Engineer: The target is a putative SPP1-family phage head-tail adaptor from Paenibacillus: MNAGKFKPIELWGNVETTNELLETDISANKIRTVWAELIPRTGAMLRGEADTIISKCTHKFKMRYGSGKDIEEDMWFVYRGQRFDIKFILNPRFKDESLEIFVEEVVR

The starting antibody Fv is: VH: EVQLVESGGGLVKPGGSLKLSCTASGFTFSSYPMSWVRQTPEKRLEWVAFIIKSGTRMYYPDTVKGRFTISRDNAENTLYLQMSSLKSEDTAIYYCAREDQNTPAYWGLGTTLTVSS VL: DIQMTQSPSSLSASLGGRVTITCKASQDVRKTVAWYQHKPGKGPRLLIHYASTLQPGIPSRFSGSGSGRDYSFSISNLEPEDVATYYCLQTFGLDSFGAGTKLELK

Modelled complex:
Amino acid sequence: MNAGKFKPIELWGNVETTNELLETDISANKIRTVWAELIPRTGAMLRGEADTIISKCTHKFKMRYGSGKDIEEDMWFVYRGQRFDIKFILNPRFKDESLEIFVEEVVR
Amino acid sequence: EVQLVESGGGLVKPGGSLKLSCTASGFTFSSYPMSWVRQTPEKRLEWVAFIIKSGTRMYYPDTVKGRFTISRDNAENTLYLQMSSLKSEDTAIYYCAREDQNTPAYWGLGTTLTVSS
Amino acid sequence: DIQMTQSPSSLSASLGGRVTITCKASQDVRKTVAWYQHKPGKGPRLLIHYASTLQPGIPSRFSGSGSGRDYSFSISNLEPEDVATYYCLQTFGLDSFGAGTKLELK
């Protein structure tokens, strides 16, 4: 994996907060920035797909295990104002200690 | 105050099984990933297992993959490590840890597993 | 897999002195290195994360630095409570620890 292809990507999720009345609120907040490679899916990548969840995905984020090991499917990424919803996380334990996170770009 | 208390260690013969528990208090357990790390008799620290806060995804090193299973019960504030097909090299002090920013930040006092004929 | 080569394996130093422990990673770990103090009968204590960030409640005489593959940890103004074994940890890939450094006072 070429380090020069890594981009600063925002990780977002629903975070519990407590208001002044000690009531629990859940709201969307930025969790942190992660460094990841953003890979658009090509026609060649789409041709071999049998999994319907993966076939809906428009992009793949690739990052090191330690950067993303706590990421869950109810989170999303934001990059340059574009939102990417997480659909599937592949943990290829045989590949360079990395995570592959399949996402669908949200089109306005 | 964050507290983690491991239990369930003991003496087991090779090929045996044992389940460790870790009871958490002083923090919202369901908001944090958790891990197990062991210290061998040679004083080496080895990561053993990691589980995300929801409990739905787990990671293991190759040395224990297929033999150890990490799990959690967020309603009971308890982390588990089910170990099977135990080997002499699994002899260690086992610590549970709360992960902050993907780093083991708070650790228990440990529970000792001895695997011996 | 990423290996952390920690040195020295042991060292002895005087009260009030300064010691430095190093860890070299087998590849760039982008500062995802933590340092721990471990005393017998207790769990490891996190001192520093992300190479140089001191944990809350840890005295400032503990410090860390480094980037890429090369990381250092220092204790200044050594006190008797600093007698312990110290470990580095990388968390960029699958977690792996250095072999540890046993610190003793003269």
């Amino acid at each position: 994996m070429n380090a020069g292809k890594f981009k600063p990507i925002e990780l977002w999720g629903n975070v519990e907060t407590t208001n002044e009345l000690l009531e629990t609120d859940i709201s969307a907040n930025k969790i942190r920035t992660v460094w990841a490679e953003l890979i658009p899916r090509t026609g060649a990548m789409l041709r071999g797909e049998a999994d319907t969840i993966i076939s809906k995905c428009t992009h793949k984020f690739k990052m090191r295990y330690g950067s993303g090991k706590d990421i869950e499917e109810d989170m999303w990424f934001v990059y340059r104002g574009q939102r990417f919803d997480i659909k599937f996380i592949l943990n290829p334990r045989f590949k360079d200690e990395s995570l592959e996170i399949f996402v669908e770009e949200v089109v306005r | 105050e964050v507290q983690l208390v491991e239990s369930g260690g003991g003496l087991v013969k090779p090929g045996g099984s044992l389940k460790l528990s870790c009871t958490a208090s002083g923090f919202t357990f369901s908001s944090y990933p958790m891990s197990w790390v062991r210290q061998t008799p040679e004083k080496r620290l080895e990561w053993v297992a990691f589980i995300i806060k929801s409990g739905t995804r787990m990671y293991y090193p190759d040395t224990v993959k297929g033999r150890f299973t990490i799990s959690r019960d967020n309603a009971e504030n308890t982390l588990y490590l089910q170990m099977s097909s135990l080997k002499s090299e699994d002899t260690a002090i086992y610590y549970c840890a709360r992960e902050d920013q993907n780093t083991p930040a708070y650790w228990g006092l440990g529970t000792t597993l001895t695997v011996s004929s | 897999d990423i290996q952390m080569t920690q040195s020295p394996s042991s060292l002895s130093a005087s009260l009030g002195g300064r010691v430095t422990i190093t860890c070299k990673a087998s590849q760039d770990v982008r500062k995802t290195v933590a340092w721990y103090q471990h005393k017998p009968g207790k769990g490891p204590r996190l001192l520093i994360h992300y190479a140089s960030t001191l944990q809350p409640g840890i005295p400032s005489r503990f410090s860390g630095s480094g980037s890429g593959r090369d990381y250092s940890f220092s204790i200044s103004n050594l006190e008797p409570e600093d007698v312990a074994t110290y470990y580095c940890l990388q968390t960029f890939g699958l977690d792996s620890f250095g072999a540890g450094t046993k610190l003793e006072l003269k």

How does it sit?

Analyst: All structures and binding effects here are inferred by computation, not observed. Numbering is sequential along each chain; binder residues carry VH or VL, and the others are the target's. The Fv covers Arg64 through Glu73, which includes a short helix and a charged loop. VH Glu99 and VL Asp95 form salt bridges with Lys69, CDR-H2 lies along Asp70 to Glu73, and CDR-L3 meets Arg64, Tyr65 and Gly66.

Engineer: Does VH Tyr59→Glu + VL Leu94→Thr reduce predicted affinity?

Analyst: Yes, it seems to decrease. VH Tyr59 packs against Tyr65, Lys69, Asn91 and Leu99; glutamate keeps only the Tyr65 packing and hydrogen-bonds to Asn91. VL Thr94 loses leucine's packing on Tyr65 and Glu97. Both probably leave nonpolar surface less well covered.

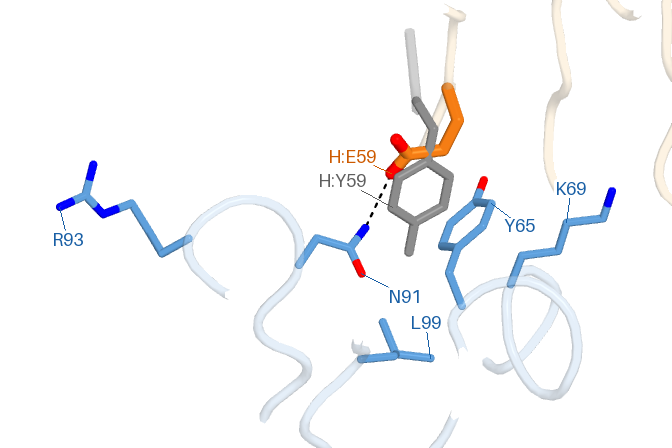
VH Tyr59→Glu near Tyr65, Lys69 and Asn91, with the old side chain gray, the new one orange and target residues blue. Only one of the repeated predictions is pictured each time, with dashes for its possible hydrogen bonds; some don't hold up in repeat predictions, and the text doesn't count them.

Engineer: Does VL Asp95→Tyr leave predicted binding intact?

Analyst: No, it impairs it severely. The mutation removes the carboxylate paired with Lys69, and the variant has no reliable docking position. Lost charge and added bulk may both matter.

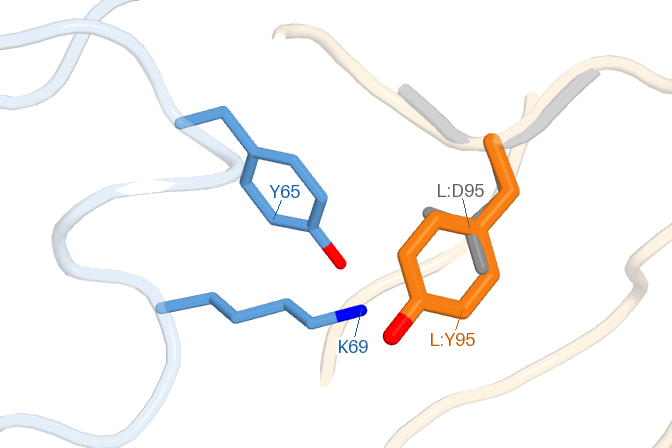
VL Asp95→Tyr, overlaid on the earlier pose, beside Tyr65 and Lys69.

Engineer: Up, down, or flat: modelled binding after VL Gly93→Leu?

Analyst: Far down. The glycine only grazes Tyr65, Gly66 and Glu97, and leucine yields no trustworthy pose. A branched, nonpolar side chain may fit poorly in this part of CDR-L3.

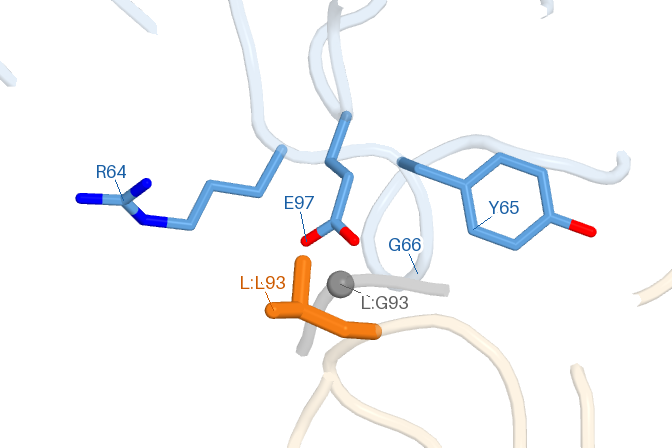
VL Gly93→Leu near Arg64, Tyr65, Gly66 and Glu97.

Engineer: How does VL Phe92→Ser change expected affinity?

Analyst: It probably raises it. Serine replaces ring packing on Arg64 with a hydrogen bond and keeps the backbone bond to Gly66. VL Arg30 now also rests against Arg64. A smaller residue may let the loop settle better, and this becomes the best design so far.

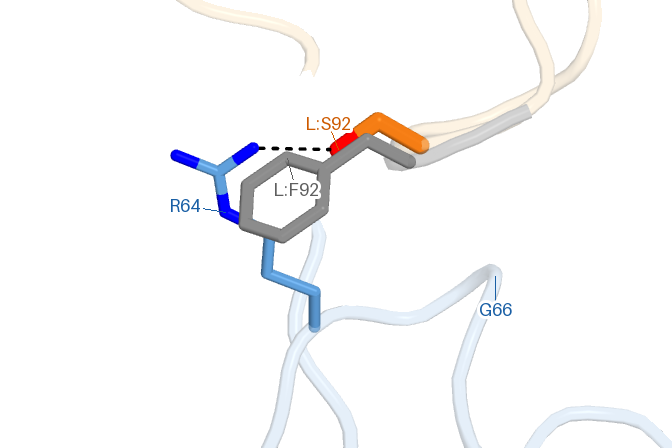
VL Phe92→Ser beside Arg64 and Gly66.

Engineer: Is the modelled interaction likely to be reinforced by VH Phe50→Leu + VH Arg57→Gly?

Analyst: No, it is likely badly undermined. VH Phe50 lies against Lys69 and Asp70, while VH Arg57 bonds to the backbone of Lys69 and Ile71, pairs with Glu73 and touches Ile89. No dependable pose remains. Losing the arginine's reach is a plausible cause, but the mutations are not separated.

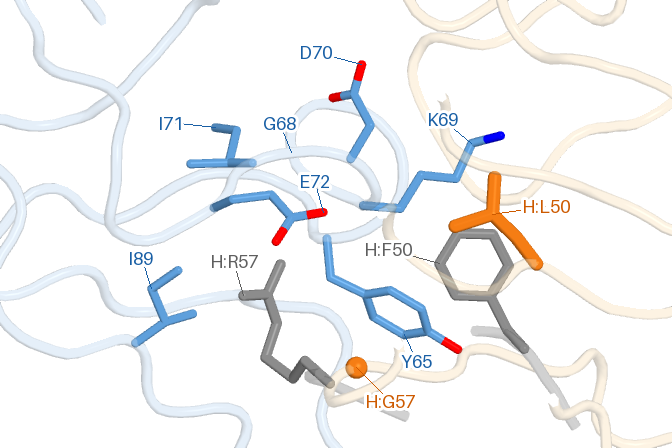
VH Phe50→Leu + VH Arg57→Gly near Lys69, Asp70, Ile71 and Ile89.

Engineer: Does VH Phe50→Glu + VH Tyr59→Gln reduce predicted affinity?

Analyst: Yes, it seems to fall steeply. VH Glu50 gains a salt bridge to Lys69 and a hydrogen bond to Tyr65, but loses the Asp70 contact. VH Gln59 hardly reaches the surface that tyrosine covers. The new bonds may not repay the lost packing and the cost of burying a charge.

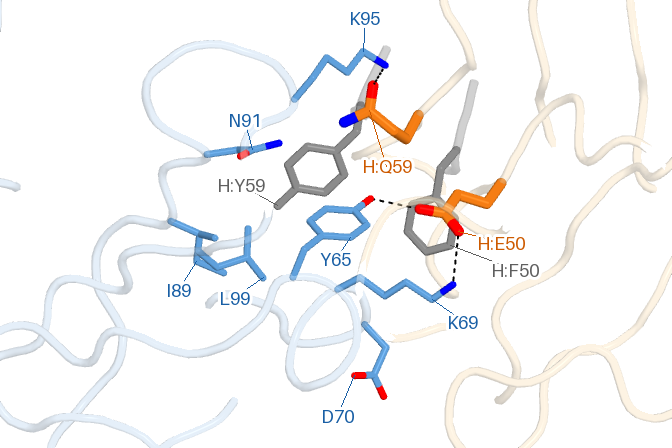
VH Phe50→Glu + VH Tyr59→Gln near Tyr65, Lys69, Asp70 and Asn91.

Engineer: Does VL Ser92→Gly leave predicted binding intact?

Analyst: Yes, essentially untouched. The hydrogen bond to Arg64 goes, while the backbone bond to Gly66 stays. That suggests serine's advantage comes more from its size than its hydroxyl. Serine is kept.

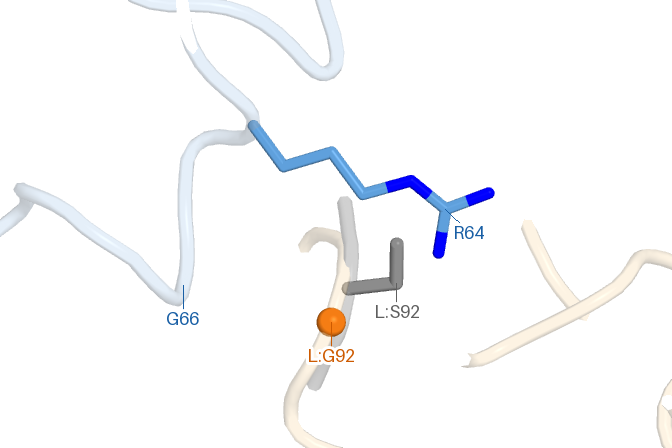
VL Ser92→Gly beside Arg64 and Gly66.

Engineer: Up, down, or flat: modelled binding after VH Ile52→Thr + VL Arg30→Tyr?

Analyst: Up. VL Arg30 puts a positive charge beside Arg64; tyrosine removes it and packs against Phe6, Trp35 and Arg64. VH Thr52 keeps isoleucine's contact with Glu72 but leaves Asp70. The aromatic packing is an appealing explanation, though neither mutation is isolated. Both enter the best design so far.

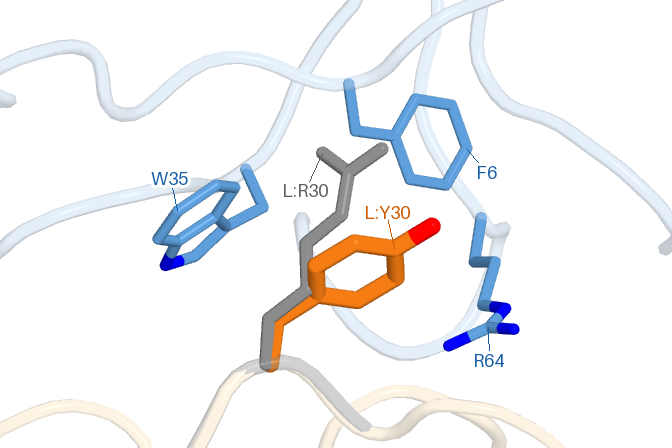
VL Arg30→Tyr near Phe6, Trp35 and Arg64, with the old binder overlaid on the new pose.

Engineer: How does VL Ser92→Tyr change expected affinity?

Analyst: It probably lowers it. Serine by now hydrogen-bonds to Arg64 and, through its backbone, to Ser67. Tyrosine instead leans on Arg64 and bonds to the Gly66 backbone, much like the original phenylalanine. A ring seems to hold the loop less favorably.

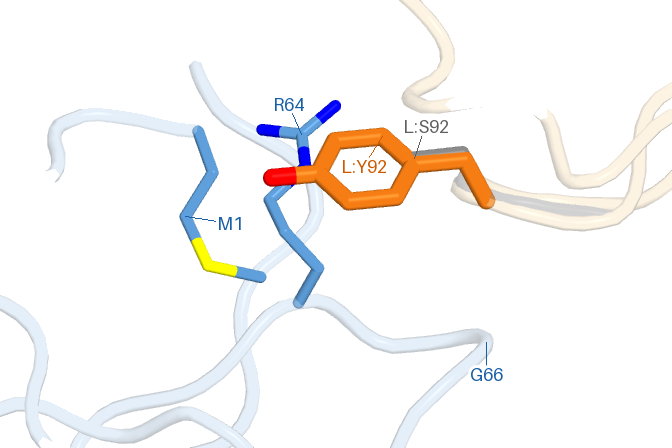
VL Ser92→Tyr near Met1, Arg64 and Gly66, with the old binder overlaid on the new pose.

Engineer: Is the modelled interaction likely to be reinforced by VH Thr28→Arg + VL Asp95→Trp?

Analyst: No, likely undermined. VH Arg28 turns a hydrogen bond with Glu16 into a salt bridge, but VL Trp95 merely rests on Lys69 where aspartate pairs with its charge. I infer that the peripheral gain cannot replace the central pairing.

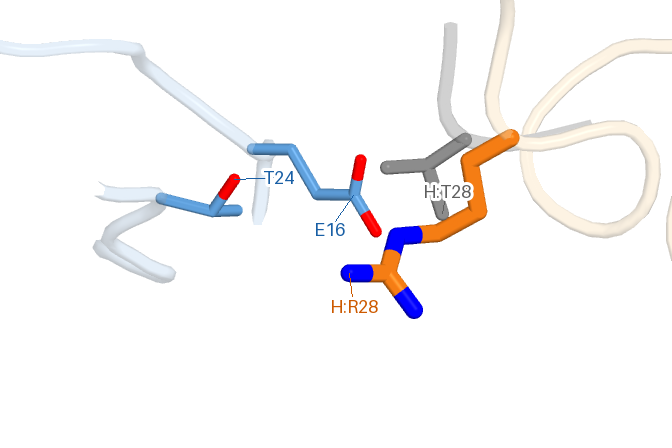
VH Thr28→Arg near Glu16 and Thr24.

Engineer: Does VH Tyr59→His + VL Ser92→Val reduce predicted affinity?

Analyst: No, it seems steady. VH His59 preserves ring packing on Tyr65 and Lys69 and adds a hydrogen bond to Tyr65. VL Val92 packs on Arg64 instead of bonding to it, but retains a backbone bond to Ser67. Both look tolerable, and neither is adopted.

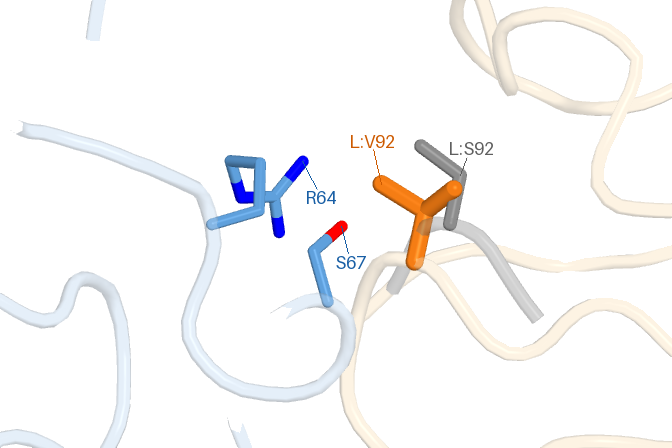
VL Ser92→Val beside Arg64 and Ser67.

Engineer: Does VH Ser54→Thr + VL Tyr50→Phe leave predicted binding intact?

Analyst: No, it impairs it. VH Thr54 keeps a side-chain hydrogen bond to Glu72 but loses serine's backbone bond there. VL Phe50 lacks the hydroxyl that bonds to Trp35 and makes no lasting contact. Either loss could contribute.

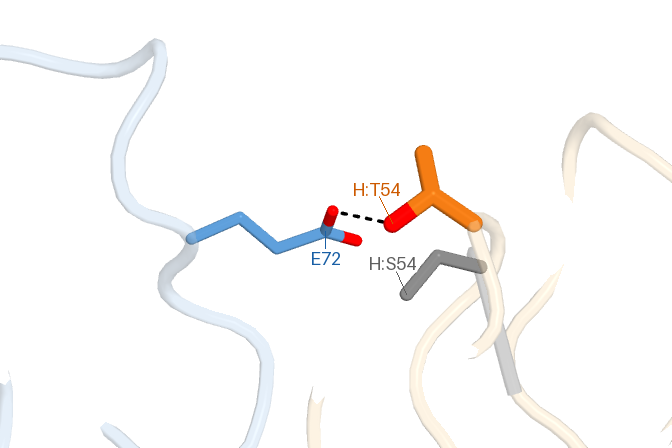
VH Ser54→Thr beside Glu72.

Engineer: Up, down, or flat: modelled binding after VL Tyr50→Trp + VL Gly93→Glu?

Analyst: Flat, so neither is kept. VL Trp50 also gives up the Trp35 bond, while VL Glu93 goes beyond glycine's slight contact to pack on Arg64 and bond to the Gly66 backbone. The effects may cancel. Position 93 can apparently hold a side chain, so size alone may not explain the leucine result.

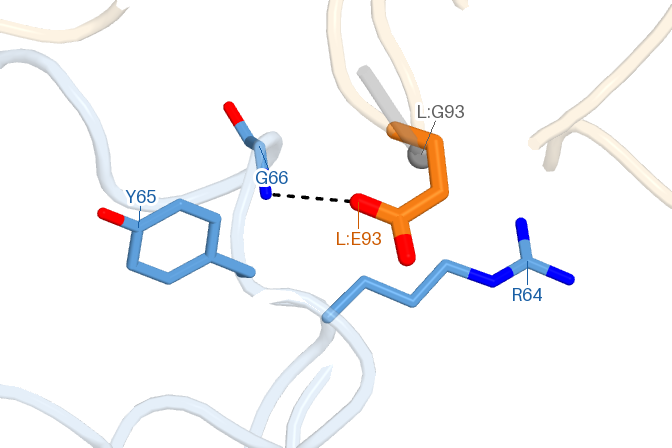
VL Gly93→Glu near Arg64, Tyr65 and Gly66.

Engineer: How does VH Thr28→Val + VH Tyr59→Asn change expected affinity?

Analyst: It probably lowers it. VH Val28 cannot make threonine's hydrogen bond to Glu16. VH Asn59 contacts and bonds to Tyr65 but no longer covers Lys69, and VH Arg57 loses its Glu73 salt bridge. This fits a preference for a ring at VH 59, without isolating it.

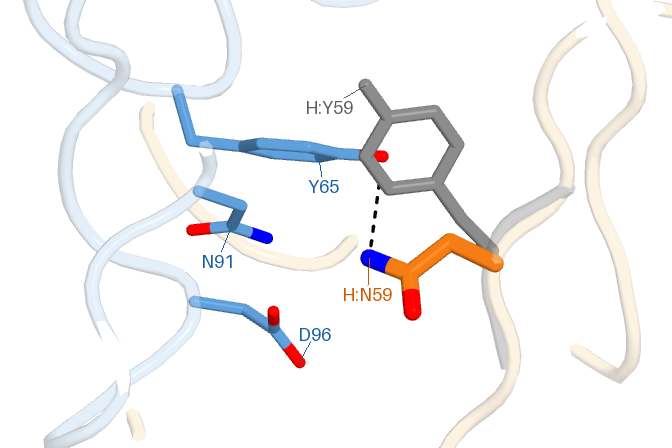
VH Tyr59→Asn near Tyr65, Asn91 and Asp96, with the old binder overlaid on the new pose.

Engineer: Is the modelled interaction likely to be reinforced by VH Gln101→Pro + VL Ser92→Phe?

Analyst: No, it is likely greatly undermined. VH 101 shifts its contact from Arg32 to Asp70, and VH Asn102 stops packing on Asp70. VL Phe92 forfeits the hydrogen bonds to Arg64 and Ser67. That ring is already disfavored, and proline may also distort CDR-H3.

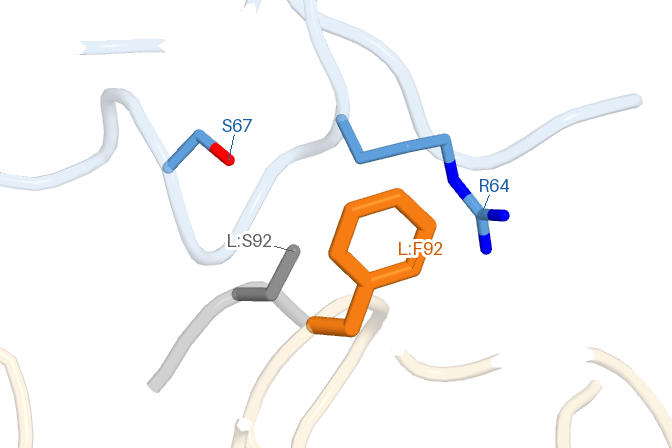
VL Ser92→Phe beside Arg64 and Ser67.

Engineer: Does VH Phe50→Gln + VH Gln101→Arg reduce predicted affinity?

Analyst: No, it seems to increase. VH Gln50 stays against Lys69 but leaves Asp70, while VH Pro33 and VH Trp47 gain contacts with Asp70 and Lys69, respectively. VH Arg101 packs on Arg32 as glutamine does, so the contacts do not explain its role. A neutral, polar residue at VH 50 may suit the charged loop. Both join the best design so far.

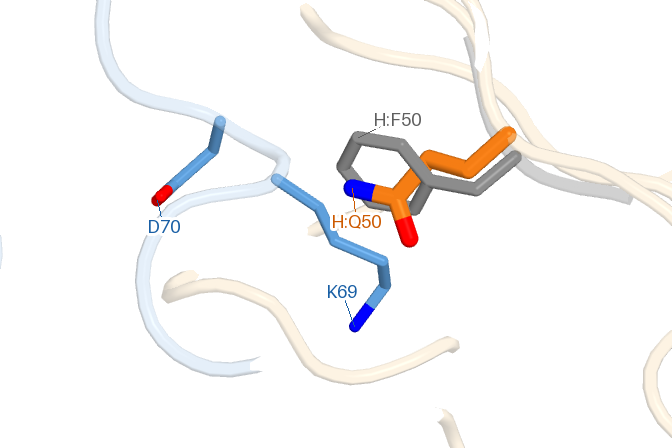
VH Phe50→Gln beside Lys69 and Asp70.

Engineer: Does VH Thr28→Lys + VH Thr52→Gln leave predicted binding intact?

Analyst: Yes, essentially untouched. VH Lys28 trades hydrogen bonds with Glu16 for a salt bridge, and VH Tyr32 loses its own bond to Glu16. VH Gln52 keeps the Glu72 contact and adds bonds to the backbone of Lys69 and Ile71. Gains and losses may balance, and both threonines stay.

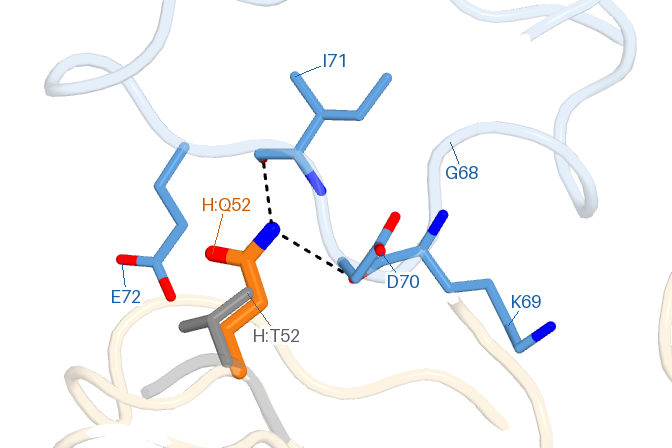
VH Thr52→Gln near Lys69, Ile71 and Glu72.

Engineer: Which design comes out best overall?

Analyst: The one with VH Phe50→Gln + VH Ile52→Thr + VH Gln101→Arg + VL Arg30→Tyr + VL Phe92→Ser. It is predicted to bind far better than the start, with a confidently modelled interface.

Its sequence is: VH: EVQLVESGGGLVKPGGSLKLSCTASGFTFSSYPMSWVRQTPEKRLEWVAQITKSGTRMYYPDTVKGRFTISRDNAENTLYLQMSSLKSEDTAIYYCAREDRNTPAYWGLGTTLTVSS VL: DIQMTQSPSSLSASLGGRVTITCKASQDVYKTVAWYQHKPGKGPRLLIHYASTLQPGIPSRFSGSGSGRDYSFSISNLEPEDVATYYCLQTSGLDSFGAGTKLELK

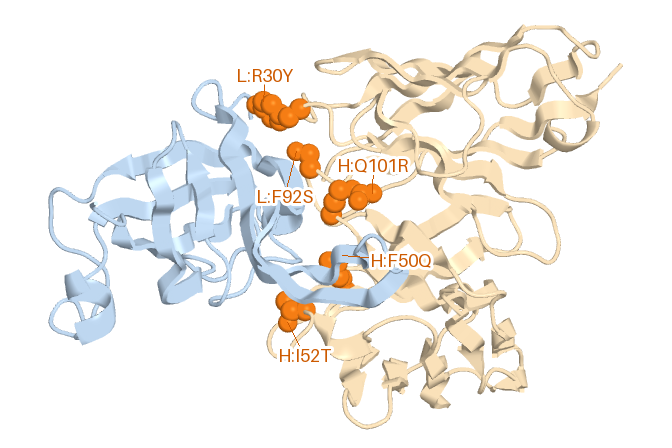
The final complex, with the target pale blue, the binder pale orange and side chains that differ from the start as orange spheres.

Engineer: What does this target want from a binder?

Analyst: The predictions favor surrounding Lys69 with an acid at VL 95, a ring such as tyrosine or histidine at VH 59, and neutral glutamine at VH 50, adopted together with VH Arg101. They favor a small residue at VL 92 beside Arg64 and Ser67, and VL Tyr30 against Phe6 and Trp35. The best design also keeps VH Ser54 and VH Arg57 at Glu72 and Glu73, and hydroxyls at VH 28 for Glu16 and VL 50 for Trp35.

They disfavor aromatics at VL 92 or VL 95 and leucine at VL 93. Less certainly, because the mutations come in pairs, they argue against losing the VH 59 ring, glycine at VH 57 and proline at VH 101. A new salt bridge is no assurance of better predicted binding when other contacts are given up.